The target is a cysteine proteinase inhibitor from the moss class Bryopsida. The site is largely nonpolar and centres on two loops and their adjoining strands: one stretch runs from V51 to L55, the other from W77 to G81. The target's N-terminal M1 and L2 and several charged residues border it.

Target sequence: MLGGKKEVDVQDTNSLEIDELANFAVSEHNNRQNSLEKMNLSKVISCHKQVVSGLMYHFVLEVEQGSQPKQYEAKVWVKPGGASKKLEEFKPKDA

The starting design is a helical minibinder of 64 residues: SRPFTDEDYMAMMTAAMKEYKKNGKGKSPREFYEEYARRYRAETGVDVTEYEDHFVKGVAEEES

Computed backbone of the complex, before any changes:
Amino acid sequence: MLGGKKEVDVQDTNSLEIDELANFAVSEHNNRQNSLEKMNLSKVISCHKQVVSGLMYHFVLEVEQGSQPKQYEAKVWVKPGGASKKLEEFKPKDA
Amino acid sequence: SRPFTDEDYMAMMTAAMKEYKKNGKGKSPREFYEEYARRYRAETGVDVTEYEDHFVKGVAEEES
């Protein structure tokens, strides 16, 4: 089943994997940008999982950049095999 | 009976892709997965045929 996305409870004690993936997204984004002001993850606003060729994690993140809070959407693909993951999308959450 | 979790899915898909790389010569990914799913159901009782397209795409992405 292509599942629709399934919500993950980001407020619970089972969120260590979620925090790891969210930090990966921010760190990978920082590494790909030549920005003088690095982003820091403040919190995970929401997370949804989707079955693909692996699992796709769809995040809304709150970050700080230059002491300014901002929200971003991120997609992290965790491939089968578990060790391999890829930042597929990292963009401002704007209308 | 226990639900088939995302962790179970990832383990199954990982094993299927590893076995395809090791033993899948001469078969298309689709043919291989159909055989794998039949074996998986015989061994575990879980029907994973619905994930065939994900397996095929995953193999294609590994090869590109």

None of these binders has been made or assayed; their structures and outcomes are all computed. Each design adds substitutions to the incumbent, the best binder so far.

## Design 1

Q: Binder Y9 rests on target V51 and G54 and hydrogen-bonds to the V52 backbone, while binder E50 hydrogen-bonds to the backbone of target M1. What do Y9Q and E50M do?

A: The design ranks far lower, with no reliable placement on the target. Glutamine probably cannot replace the ring's packing, though methionine also gives up a hydrogen-bonding group.

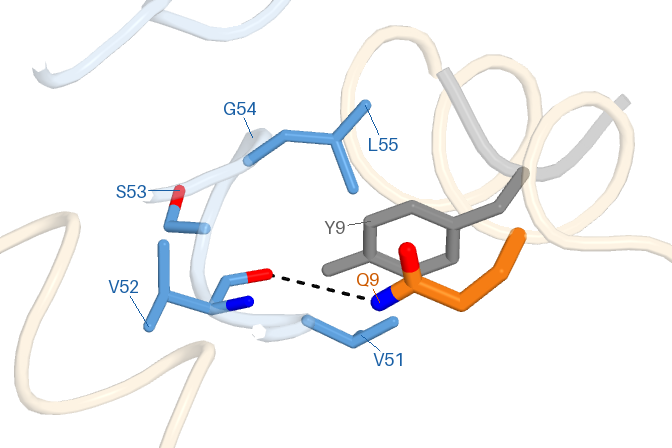
Y9Q beside target V51 to L55, with the old side chain gray, the new one orange and target residues blue. The close-ups each come from a single predicted structure, whose polar contacts are dashed; the description keeps to bonds found in a majority of the models.

## Design 2

Q: What about Y9H and E50D, which keep a ring by target V51 and an acid by target M1?

A: This is a much poorer predicted binder, and its pose is uncertain. Both side chains are shorter and may not reach their former partners.

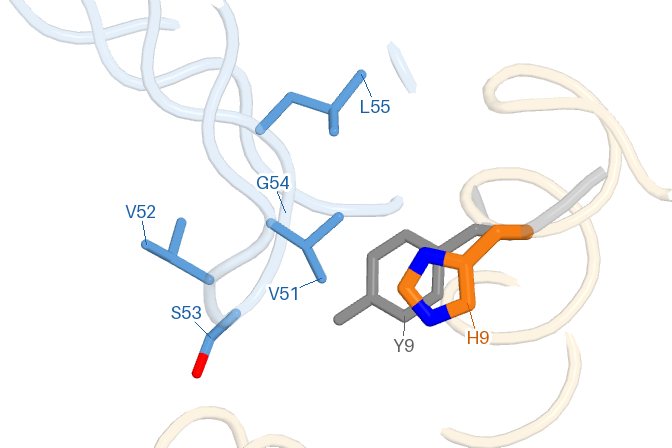
Y9H with target V51 to L55.

## Design 3

Q: Binder D6 forms salt bridges with target K6 and K49, Y51 contacts target V51, and E61 lies against target W77. How do D6N, Y51E and E61L fare?

A: They rank far lower and give no dependable complex. Putting a charge against nonpolar V51 is one plausible cost among the three.

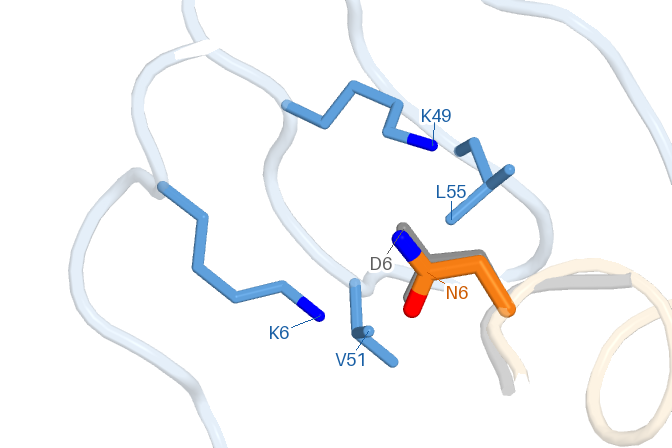
D6N among target K6, K49, V51 and L55.

## Design 4

Q: Binder M17 touches target P80, H54 covers target V51 and V52, and both H54 and G58 make backbone hydrogen bonds to target S53. What follows from M17I, H54I and G58L?

A: Predicted binding is much weaker, with no settled pose. Leucine in place of glycine may crowd the S53 loop, but its effect is not isolated.

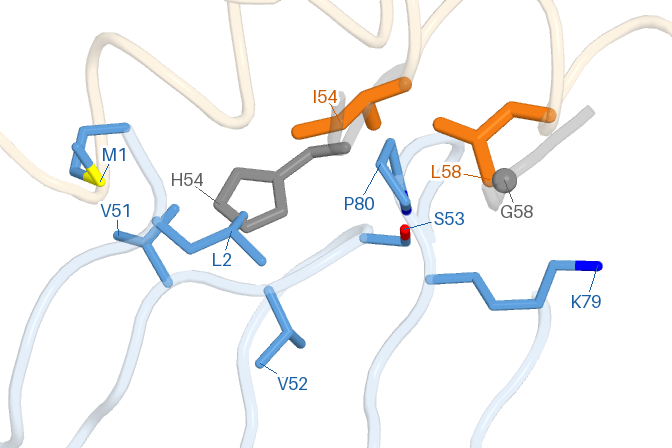
H54I and G58L near target V51, V52, S53, K79 and P80.

## Design 5

Q: D6S shortens the binder residue paired with target K6 and K49, and M10A trims the one lying on target G54, L55 and V78. Does smaller help?

A: The design ranks far below the incumbent and cannot be placed with confidence. Alanine likely leaves bare the nonpolar patch that methionine covers.

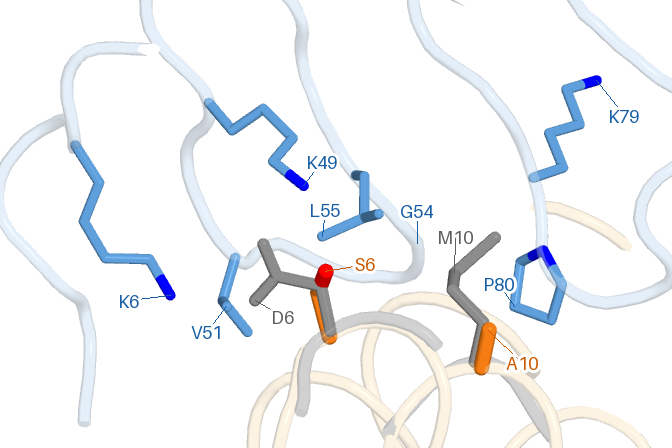
D6S and M10A with target K6, K49, G54 and L55.

## Design 6

Q: Binder K57 only grazes target S53, and E61 leans on target W77. What happens with K57D and E61D?

A: The design is a better predicted binder and becomes the incumbent. D57 still only grazes S53, while D61 keeps the W77 contact and gains a salt bridge with target K79. The shorter acid may present its charge better, and removing binder K57 may also suit that lysine; the two effects are not separated.

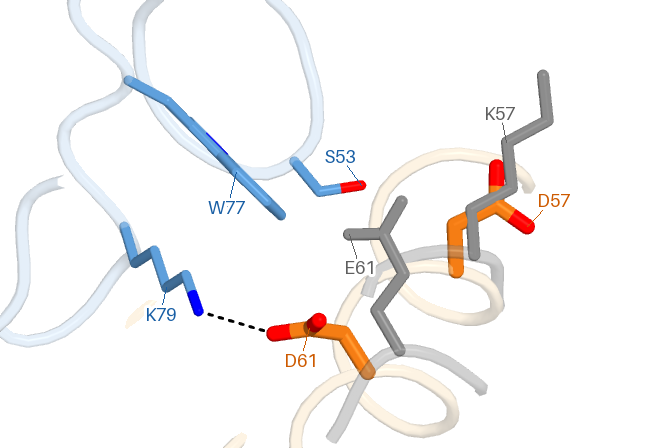
E61D and K57D beside target S53, W77 and K79.

## Design 7

Q: Binder P3 and V56 have no lasting target contact, M10 covers target G54, L55 and V78, and D57 skims target S53. How do P3E, M10F, V56L and D57E compare?

A: They rank much lower, leaving the binding mode unresolved. A rigid ring may not fit where flexible M10 does, although three other substitutions come with it.

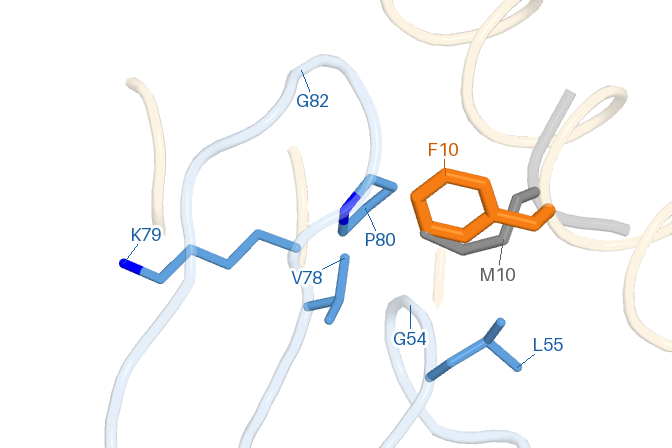
M10F against target G54, L55, V78, K79 and P80.

## Design 8

Q: Binder Y9 and H54 both engage target V51 and V52, and D61 meets target W77 and K79. What is the effect of Y9A, H54L and D61W?

A: The design is predicted to bind far more weakly, and no trustworthy pose emerges. Losing two rings at the loop and the acid facing K79 could each contribute.

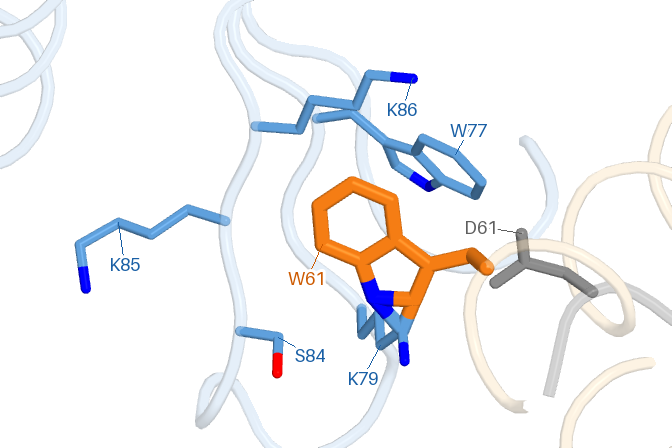
D61W near target W77, K79 and S84 to K86.

## Design 9

Q: Y9S keeps a hydroxyl but removes the ring on target V51 and G54, while D57E lengthens a binder residue brushing target S53. Where does this rank?

A: It ranks far lower, without a convincing complex. Since D57 makes so little contact, the missing tyrosine is the likelier cause.

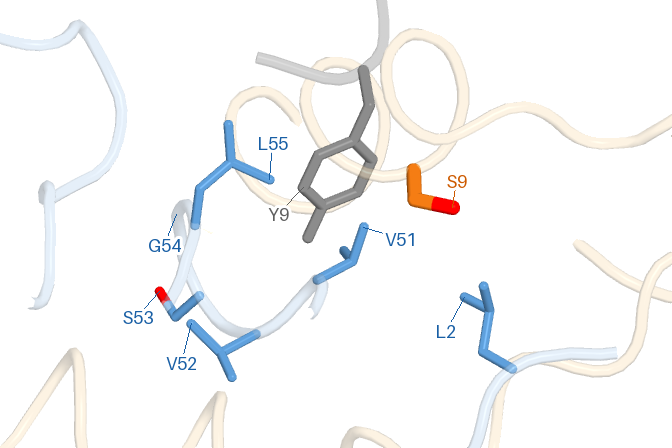
Y9S with target L2 and V51 to L55.

## Design 10

Q: Binder M10 sits on target G54, L55 and V78, G58 lightly meets target S53, and D61 contacts target W77 and K79. What do the rings of M10H, G58F and D61W bring?

A: They make a much poorer predicted binder of uncertain placement. Polarity at position 10, bulk at 58 and the lost charge at 61 are all possible reasons.

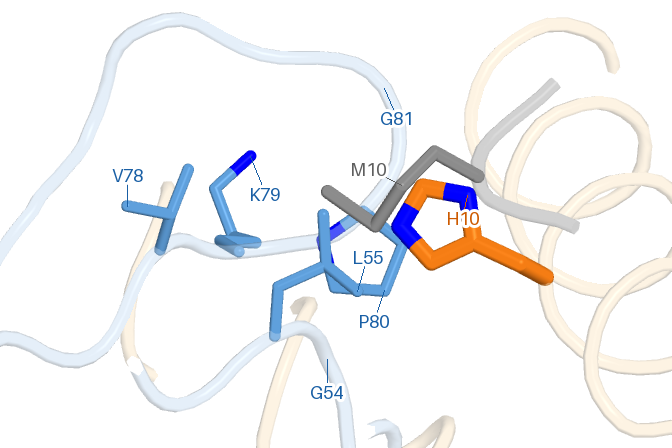
M10H beside target G54, L55 and V78 to G81.

## Design 11

Q: Binder Y9, M10 and H54 surround the target's V51 to L55 stretch, while P3 has no stable partner. How does the design respond to P3E, Y9F, M10F and H54E?

A: It falls far below the incumbent, with no clear pose. Phenylalanine lacks the hydroxyl that tyrosine can offer the V52 backbone, but four simultaneous substitutions cannot show how much that matters.

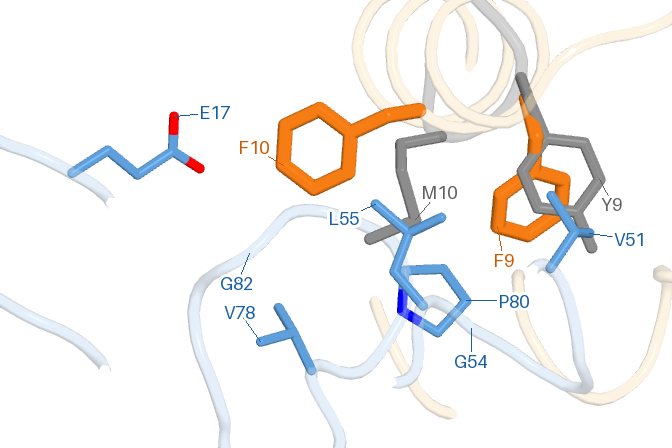
M10F and Y9F near target V51, G54, L55, V78 and P80.

## Design 12

Q: Binder D6 pairs with target K6 and K49 and touches L55, M13 rests on target P80, and N23 makes no regular contact. What comes of D6P, M13L and N23Y?

A: The design is predicted to bind more tightly, and all three substitutions carry forward. P6 lies against target L2, K6, K49 and L55, L13 reaches target S53 as well as P80, and Y23 remains without a partner. Binder F4 gains target L2, M10 gains target K79, and Y9 trades target G54 for L55. Broader packing may outweigh the lost salt bridges, and proline is often tolerated near the start of a helix, but no single substitution can be credited.

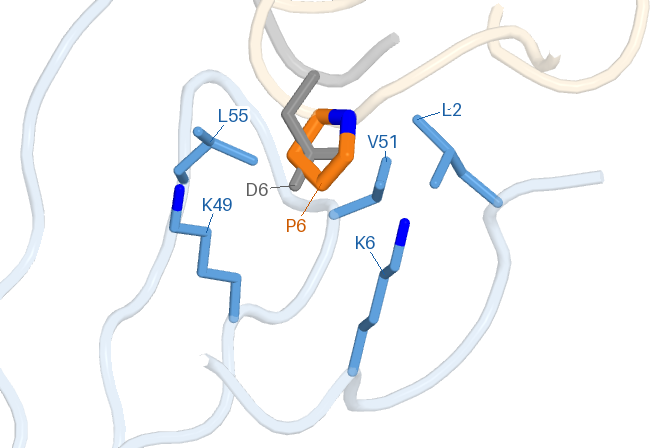
D6P among target L2, K6, K49, V51 and L55.

## Design 13

Q: Binder E50 now lacks a steady partner, Y51 touches target L2 and V51, and D61 pairs with target K79. What do E50K, Y51D and D61E change?

A: The ranking drops steeply, and the complex is no longer well defined. Earlier incumbents accommodate E61 only in the starting design, but that is enough to point suspicion toward Y51D, which, like Y51E, puts an acid beside nonpolar residues.

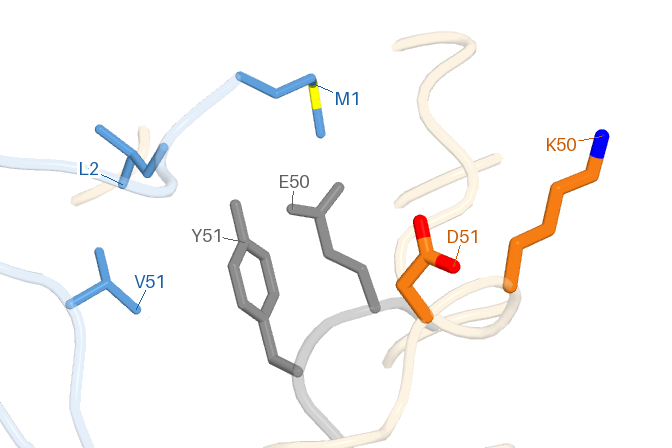
Y51D and E50K with target M1, L2 and V51.

## Design 14

Q: Binder F4 contacts target L2, G58 makes a backbone hydrogen bond to target S53, and A15 and R41 have no consistent contacts. How do F4Y, A15R, R41K and G58A fare?

A: This design ranks higher and takes over as incumbent. Y4 stays on L2, A58 just brushes target S53 and P80, and R15 and K41 gain no partners. Binder P6 and Y51 both lose target L2, so the contacts do not explain the improvement.

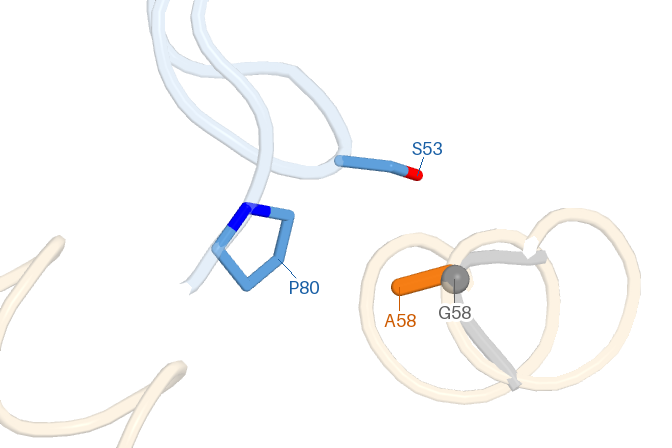
G58A beside target S53 and P80.

## Design 15

Q: Binder Y4 lies on target L2, and M10 spans target G54, L55, V78 and K79. What results from Y4L and M10E?

A: Much weaker binding is predicted, with no secure pose. Despite the nearby K79, burying a carboxylate against L55 and V78 is probably costly, and losing the Y4 ring may add to that.

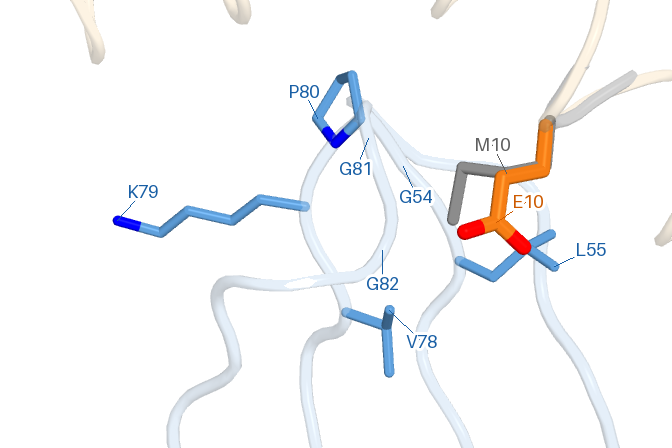
M10E with target G54, L55 and V78 to G82.

## Design 16

Q: Binder P6 touches target K49 and L55, Y9 engages target V51, V52 and L55, L13 meets target S53 and P80, and D57 skims S53. What about P6D, Y9M, L13M and D57E?

A: The design is a far poorer predicted binder, and its position is unresolved. D6 and M13 restore starting residues that are compatible with a defined complex, so losing Y9 is again a likely cause, though D57E cannot be excluded.

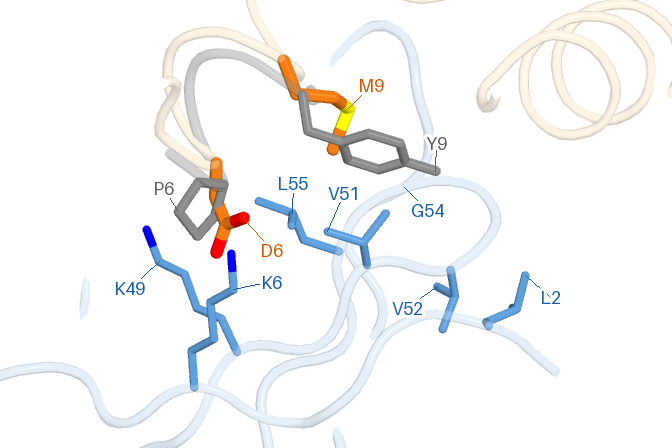
P6D and Y9M near target K6, K49, V51, V52 and L55.

## What the target wants

Design 14 is the best overall and ranks far above the start. It carries F4Y, D6P, M13L, A15R, N23Y, R41K, K57D, G58A and E61D, and its interface is predicted with confidence.

Final sequence: SRPYTPEDYMAMLTRAMKEYKKYGKGKSPREFYEEYARRYKAETGVDVTEYEDHFVDAVADEES

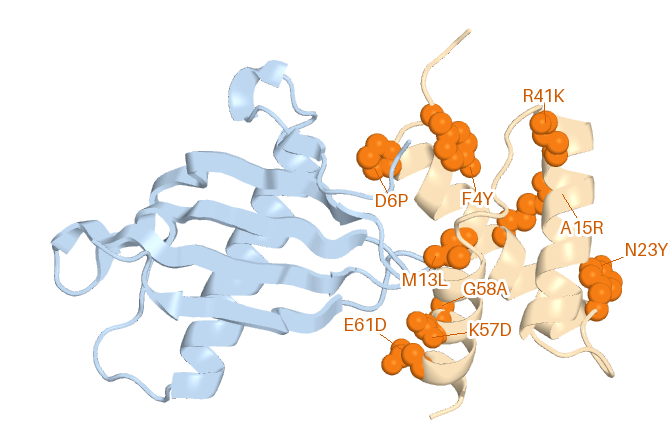
The final complex, with the target pale blue, the binder pale orange and side chains that differ from the start as orange spheres.

The predictions favor nonpolar cover over the two target loops, secured by a few hydrogen bonds. Binder Y9 supplies a ring for target V51 and L55 and a hydrogen bond to the V52 backbone, while flexible M10 spans both loops. Binder Y51 and H54 set rings against target V51 and V52, L13 and M17 cover target P80, and T14 hydrogen-bonds to the backbone of target G81.

Around that core, they favor an aromatic at binder position 4 for target L2, proline at 6 against target K49 and L55, a small residue at 58, and aspartate at 61 for target K79. They disfavor designs that replace Y9, M10 or H54, put an acid at 51, or add large side chains at 58 or 61. Every design changes several residues at once, so each of these preferences remains an inference.